# Shaping a minibinder against regulatory protein GemA

Target, GemA from Pseudomonadota (possibly a single domain): MTDRRRAMIGKLHVARQQIGMAEEDYRAMLARVGEGKTSSTTLTLPQLDRALAEMKRLGFVPKPPQKAGKRPTPTDERERYMAKVEALLADAGRPWEYADATAKRMYQIDKVAWLDLAQLRSLMVALEIEARRHGRGTEPWEK

Starting binder, 65 residues: SDFTPEQERVLRAGRRMLRSAAEEGIDVPERQFMRYVYNLIRMDDFSAAEKRRIMLAFIREYAAR

The two are predicted to dock like this:
Amino acid sequence: MTDRRRAMIGKLHVARQQIGMAEEDYRAMLARVGEGKTSSTTLTLPQLDRALAEMKRLGFVPKPPQKAGKRPTPTDERERYMAKVEALLADAGRPWEYADATAKRMYQIDKVAWLDLAQLRSLMVALEIEARRHGRGTEPWEK
Amino acid sequence: SDFTPEQERVLRAGRRMLRSAAEEGIDVPERQFMRYVYNLIRMDDFSAAEKRRIMLAFIREYAAR
């Protein structure tokens, strides 16, 4: 199996997950482009190219290649947790000062920005728990 | 001890989490974690189960290092 072939099959996998395509629809699409074949590993390179073109037509947006399996850096994780805290506060209609007060209660630390990564993660989970009490994390908050 | 039975259960859960982390080779700062647990058990905002979830989030971050 060539590196090109392997990459194309991998892109189909990503595309199916991105669009949320049901297995029956995916197999039907493969059969259309592959002369009845229902497994991506049996398609020729031209058939794989047609399958990818079909996924793009259905809404797949290819991302630039990335190294598989690389863990996010601690800075990336911190930014992710901070963004989640901001989203939870916005959904609840609460100012950033609410999160600072929560950090003070949990850790005796005056600012969320001064928390280490583990403290920040646990604060984020505390806010998620509060969010769920008003709905399953996707509901608008009255406060 | 001046803790309620429920607070005692949360405190024991925190100690078990530290023992389990140590057995798995996870380097949790024990004094910092226990200080946090003592603050958390006094908060009325969360149930015992919710407090355990919050405590576990702290441990899991050190497990990822």

The site on GemA is mostly helical. Met106, Tyr107, Ala118, Val125, Ala126 and Ile129 offer nonpolar surface, accompanied by the charges of Arg105, Arg121, Glu130, Arg132 and Arg133. The binder meets it with helix 2, helix 3 and the loop between them. Below, residues numbered up to 65 are the binder's, and higher numbers are the target's.

All structures and outcomes here are computed, so each verdict reflects a modelled interface and no experiment. Each step makes one substitution in the reference, the best design so far, which changes only where stated.

## The faces of helices 2 and 3

Step 1. The binder's Arg60 only grazes the target's Arg121. What comes of changing arginine 60 to leucine?

Prediction: The substitution is computed to be unfavorable. The variant cannot be placed reliably, and so faint an original contact does not explain the loss.

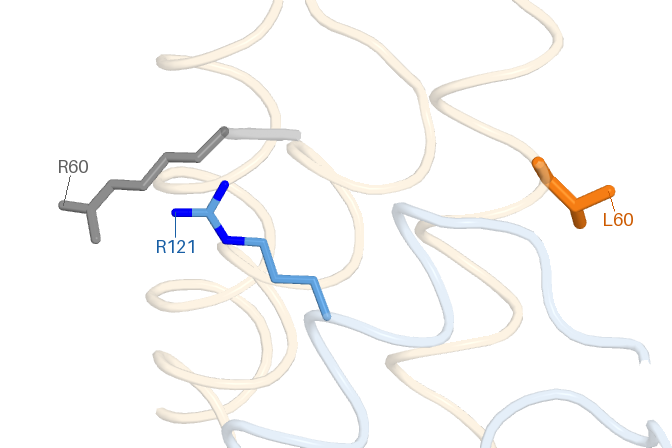
Arginine 60 to leucine near Arg121, with the old side chain gray, the new one orange and target residues blue. Throughout, dashed lines are the polar contacts of just the one model drawn; the text goes by what most predictions agree on, which may be fewer bonds.

Step 2. Tyr36 rests against Met106 and Tyr107 and hydrogen-bonds to Ser122. How does tyrosine 36 to leucine fare?

Prediction: It is a large predicted loss, leaving no dependable model of the complex. This reference may rely on the bond to Ser122, which leucine cannot make.

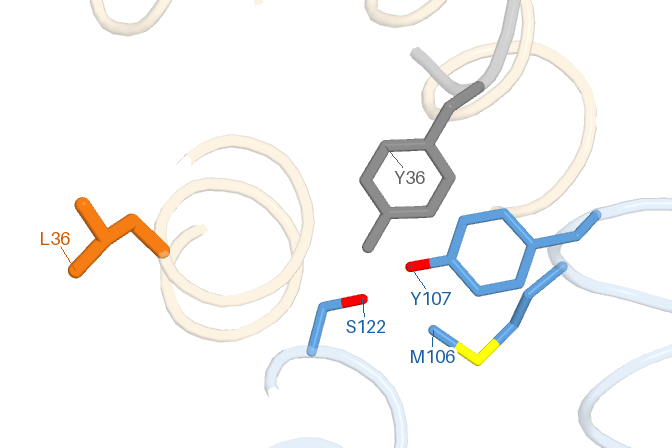
Tyrosine 36 to leucine, with target Met106, Tyr107 and Ser122.

Step 3. Arg53 lies against Ile129, close to the likewise positive Arg132. What is the effect of arginine 53 to tyrosine?

Prediction: This is predicted to weaken binding. The binder's placement becomes uncertain, so the cause is unclear, but removing the positive charge is apparently not enough here.

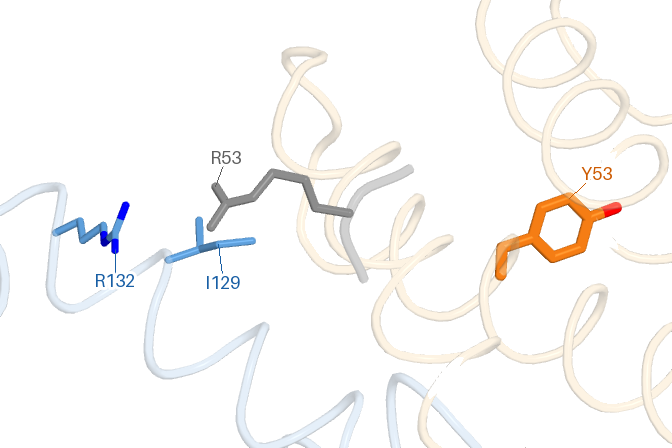
Arginine 53 to tyrosine, with target Ile129 and Arg132.

Step 4. With Arg53 still beside Ile129 and Arg132, what about arginine 53 to glutamate?

Prediction: The change is computed to be favorable, and Glu53 enters the reference. It touches Val125 and Ile129 and forms a salt bridge with Arg132, probably turning repulsion into attraction.

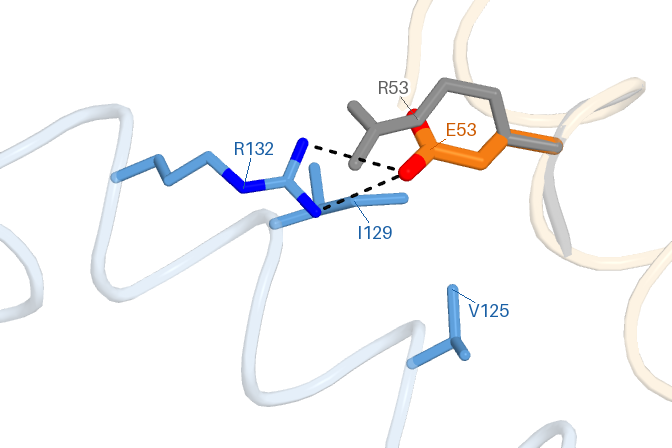
Arginine 53 to glutamate, with target Val125, Ile129 and Arg132.

Step 5. Glu61 lies along Leu117 and Ala118, hydrogen-bonds to Tyr81 and pairs with Arg121. What follows from glutamate 61 to aspartate?

Prediction: It is predicted to be very harmful. No trustworthy arrangement emerges. Aspartate keeps the charge but is one carbon shorter, and may not reach these partners.

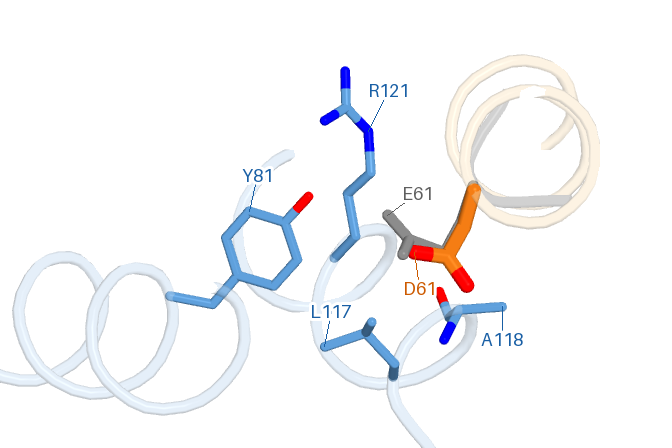
Glutamate 61 to aspartate, with target Tyr81, Leu117, Ala118 and Arg121.

## The loop and helix 3

Step 6. In the loop, Phe46 contacts Ala126, Ile129 and Glu130. How does phenylalanine 46 to tyrosine compare?

Prediction: A predicted gain brings Tyr46 into the reference. Its ring leaves Ile129 but stays against Ala126 and Glu130, and a new hydrogen bond to Glu130 plausibly helps. Elsewhere, Ile54 reaches Met106, and Asp45 no longer sits near the negative Glu130.

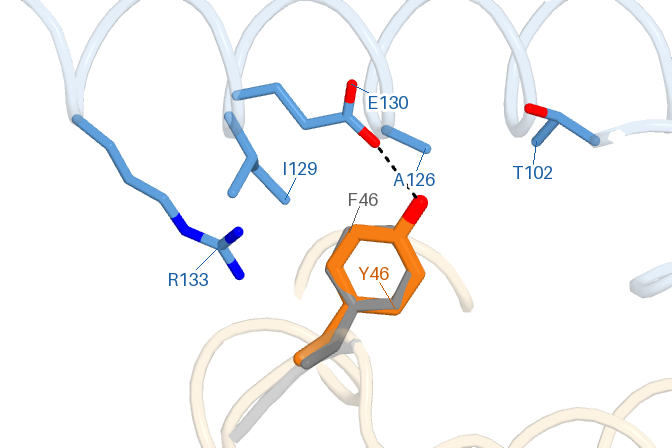
Phenylalanine 46 to tyrosine, with target Ala126, Ile129 and Glu130.

Step 7. Ala57, on helix 3, nestles against Arg121, Ser122 and Val125. What does alanine 57 to valine do?

Prediction: It is computed to be strongly unfavorable. The binder finds no convincing position, perhaps because branched valine crowds a space suited to a methyl group.

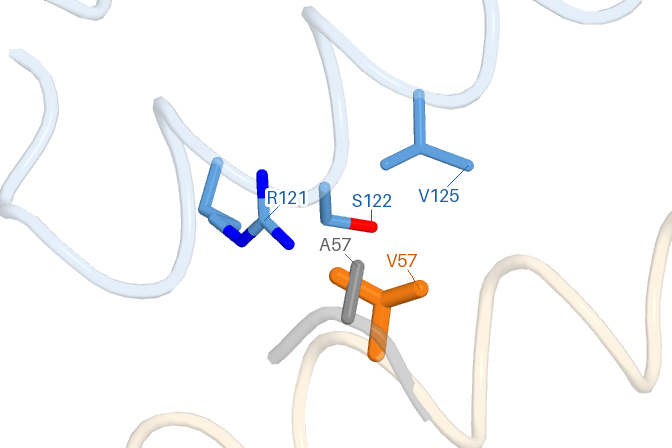
Alanine 57 to valine, with target Arg121, Ser122 and Val125.

Step 8. Among those same target neighbors, what about alanine 57 to tryptophan?

Prediction: This too is a large predicted loss, without a reliable structure. Together, the two variants suggest that the helices approach too closely here for added bulk.

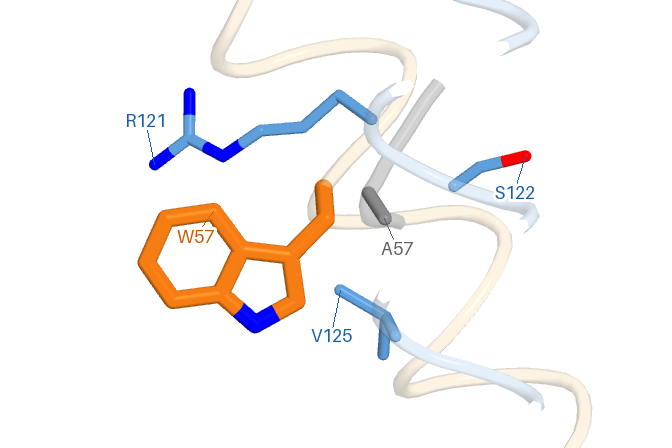
Alanine 57 to tryptophan, with target Arg121, Ser122 and Val125.

Step 9. Glu61 still engages Tyr81, Leu117, Ala118 and Arg121. What results from glutamate 61 to arginine?

Prediction: Binding is predicted to weaken. Arg61 loses the bonds to Tyr81 and Arg121 but still touches Leu117 and Ala118 and pairs with Glu77, while Ala57 gains a backbone hydrogen bond to Arg121. Arginine's reach may explain why it costs less than aspartate.

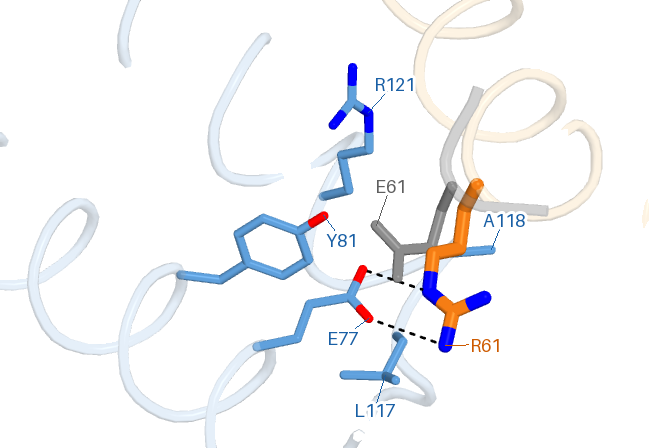
Glutamate 61 to arginine, with target Glu77, Tyr81, Leu117, Ala118 and Arg121.

Step 10. Tyr46 covers Ala126 and hydrogen-bonds to Glu130. How does tyrosine 46 to leucine turn out?

Prediction: The substitution is predicted to be very harmful. Leu46 merely brushes Arg133, and Asn39 loses a hydrogen bond to the Met106 backbone. Leucine seems unable to span the surface that a ring covers.

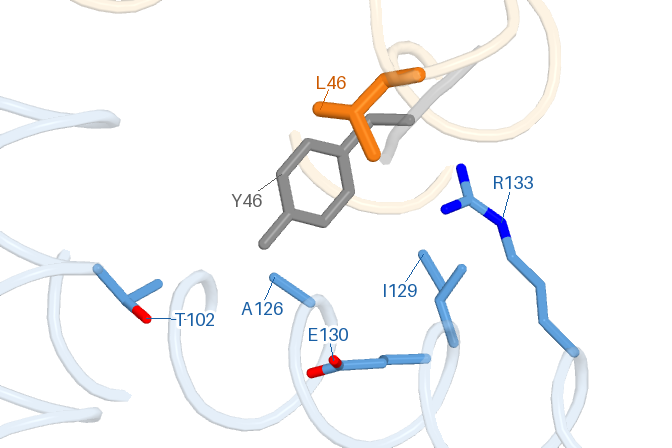
Tyrosine 46 to leucine, with target Ala126, Glu130 and Arg133.

Step 11. Glu50, on helix 3, leans on Ile129 and forms a salt bridge with Arg133. What does glutamate 50 to aspartate bring?

Prediction: It brings a predicted loss. Asp50 still touches Ile129, but the salt bridge is gone, presumably because the side chain is too short.

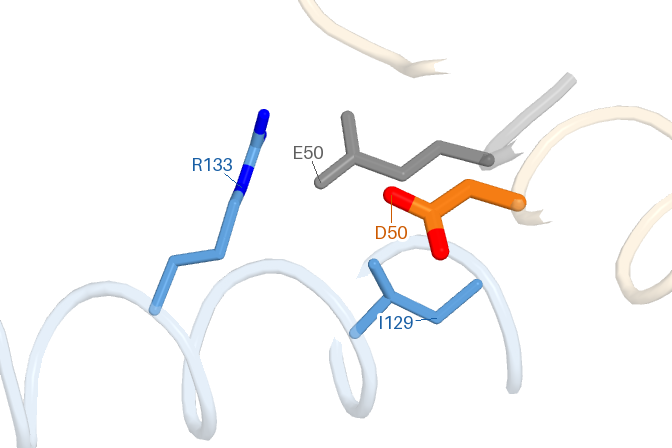
Glutamate 50 to aspartate, with target Ile129 and Arg133.

Step 12. Starting from the same contacts with Ile129 and Arg133, what about glutamate 50 to phenylalanine?

Prediction: This is computed to be highly unfavorable, and the binding geometry is left in doubt. Phenylalanine cannot form the salt bridge either, and its bulk may add a further cost.

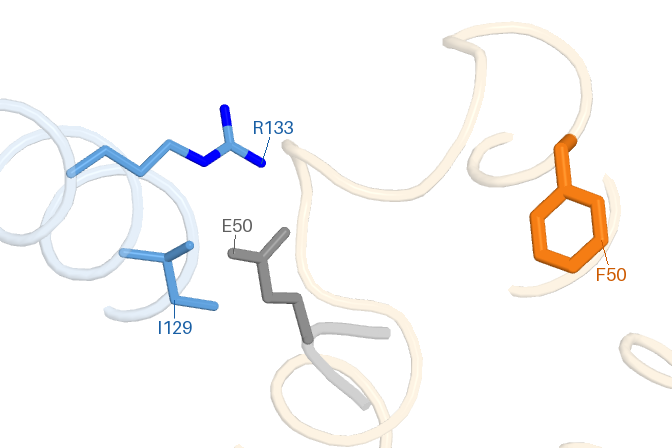
Glutamate 50 to phenylalanine, with target Ile129 and Arg133.

## Around the target's Met106 and Ile129

Step 13. In the current reference, Tyr36 touches only Tyr107. What is the effect of tyrosine 36 to leucine?

Prediction: It is predicted to strengthen binding greatly, and Leu36 joins the reference. Leucine contacts both Met106 and Tyr107, while Ile54 lets go of Met106. Unlike in step 2, the binder carries Glu53 and Tyr46, and Tyr36 has no bond to Ser122 to lose. That may leave leucine's nonpolar fit to decide the outcome.

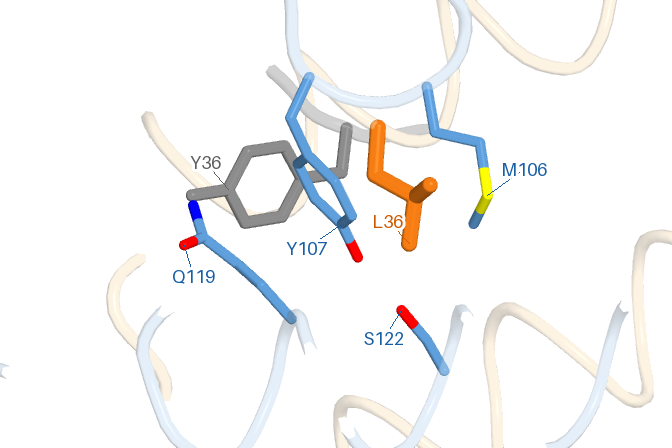
Tyrosine 36 to leucine, with target Met106, Tyr107, Gln119 and Ser122.

Step 14. The loop's Met43 lies across Arg105 and Met106. How does methionine 43 to tryptophan fare?

Prediction: The change is predicted to be harmful. Trp43 keeps both neighbors, but Tyr46 trades Glu130 for contact with Ile129 and a hydrogen bond to the Ala126 backbone. The larger side chain may be displacing the loop.

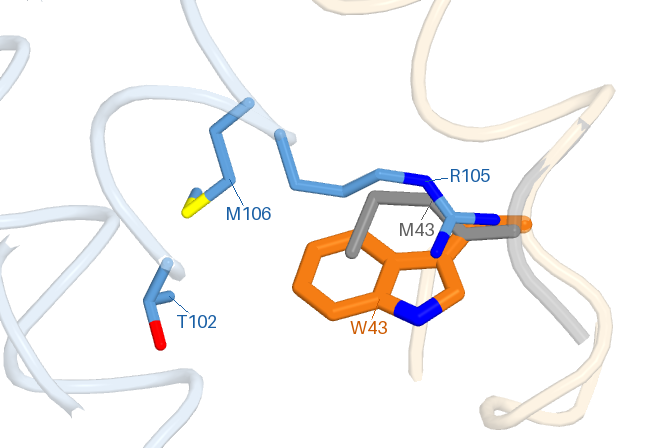
Methionine 43 to tryptophan, with target Thr102, Arg105 and Met106.

Step 15. Tyr46 sits against Ala126 and bonds to Glu130. What comes of tyrosine 46 to aspartate?

Prediction: A large predicted loss follows. Asp46 gains a salt bridge with Arg133, but the ring's contacts vanish and Asp45 loses its bridge to Arg105. The new charge pair apparently cannot compensate.

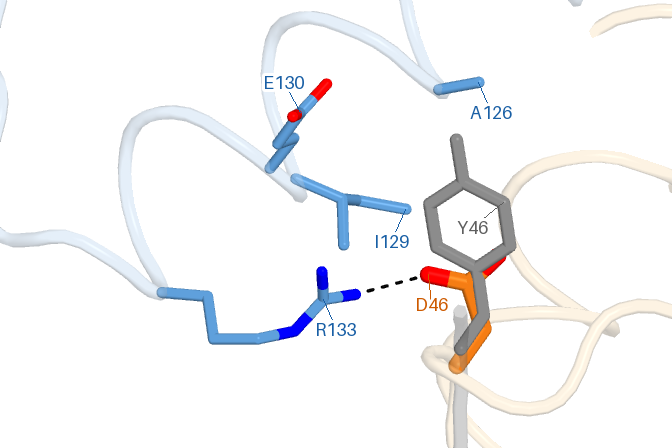
Tyrosine 46 to aspartate, with target Ala126, Glu130 and Arg133.

Step 16. Glu53 touches Val125 and Ile129 and pairs with Arg132. What does glutamate 53 to tyrosine do?

Prediction: It is predicted to be harmless, with no clear gain, so Glu53 stays. Tyr53 keeps Val125 and Ile129 and adds Pro140 and Trp141. Meanwhile, Tyr46 picks up Ile129 and Arg133, and Asp45 nears Glu130. Broader packing may offset the lost salt bridge. Tyrosine fares differently in step 3, where Leu36 and Tyr46 are absent.

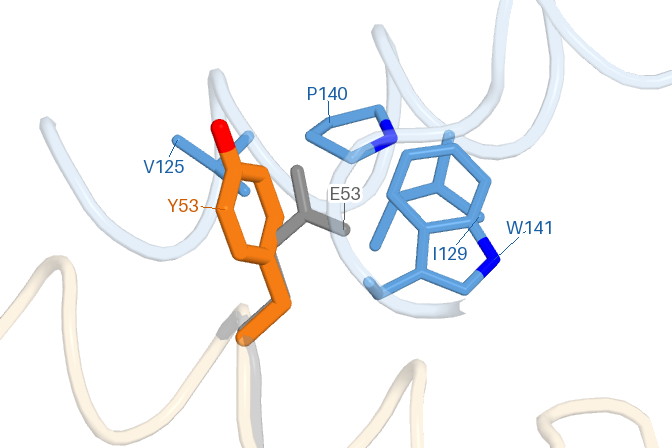
Glutamate 53 to tyrosine, with target Val125, Ile129, Pro140 and Trp141.

Step 17. Asn39, on helix 2, touches Met106 and hydrogen-bonds to its backbone. What follows from asparagine 39 to isoleucine?

Prediction: Binding is predicted to weaken sharply. The complex cannot be modelled reliably, but a likely cause is that isoleucine's side chain cannot supply that hydrogen bond.

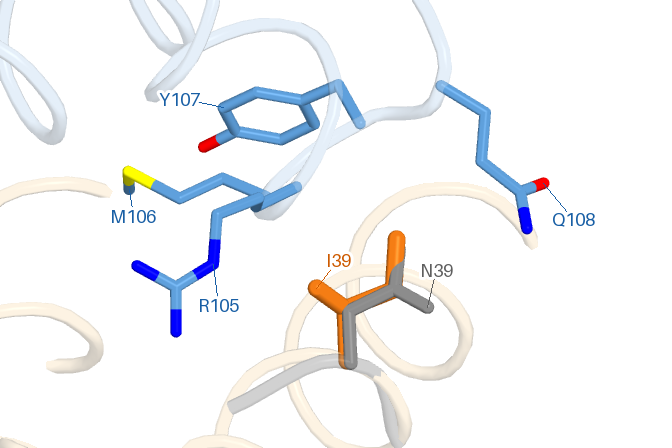
Asparagine 39 to isoleucine, with target Arg105, Met106, Tyr107 and Gln108.

## The interface as a whole

The best design carries Leu36, Tyr46 and Glu53, a large predicted gain over the start: SDFTPEQERVLRAGRRMLRSAAEEGIDVPERQFMRLVYNLIRMDDYSAAEKREIMLAFIREYAAR

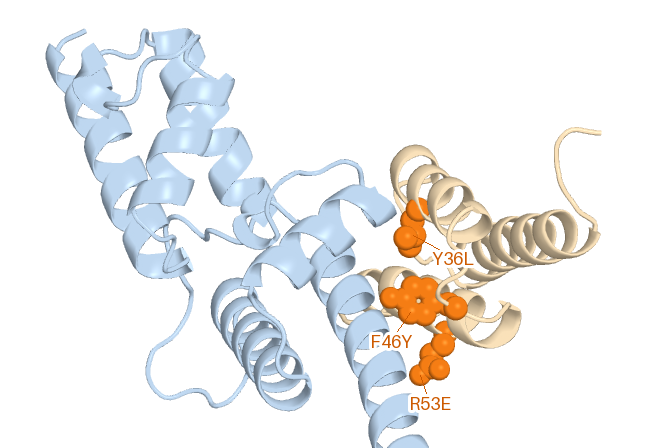
The final complex, with GemA pale blue, the binder pale orange and the substituted side chains as orange spheres.

Along helix 3, the predictions favor glutamates that reach GemA's arginines: Glu50 for Arg133, Glu61 for Arg121 and Glu53 for Arg132, although tyrosine serves about equally at 53 in the final design. Position 57 is best kept small. Ile54, Phe58 and Tyr62 add nonpolar contact but are untested.

In helix 2 and the loop, they favor leucine at 36 once Tyr46 and Glu53 are present, hydrogen-bonding asparagine at 39, flexible methionine at 43 and an aromatic ring, preferably tyrosine, at 46. They argue against shortening the glutamates at 50 and 61 or removing their negative charge, adding bulk at 43 or 57, dropping the ring at 46, and placing isoleucine at 39 or leucine at 60.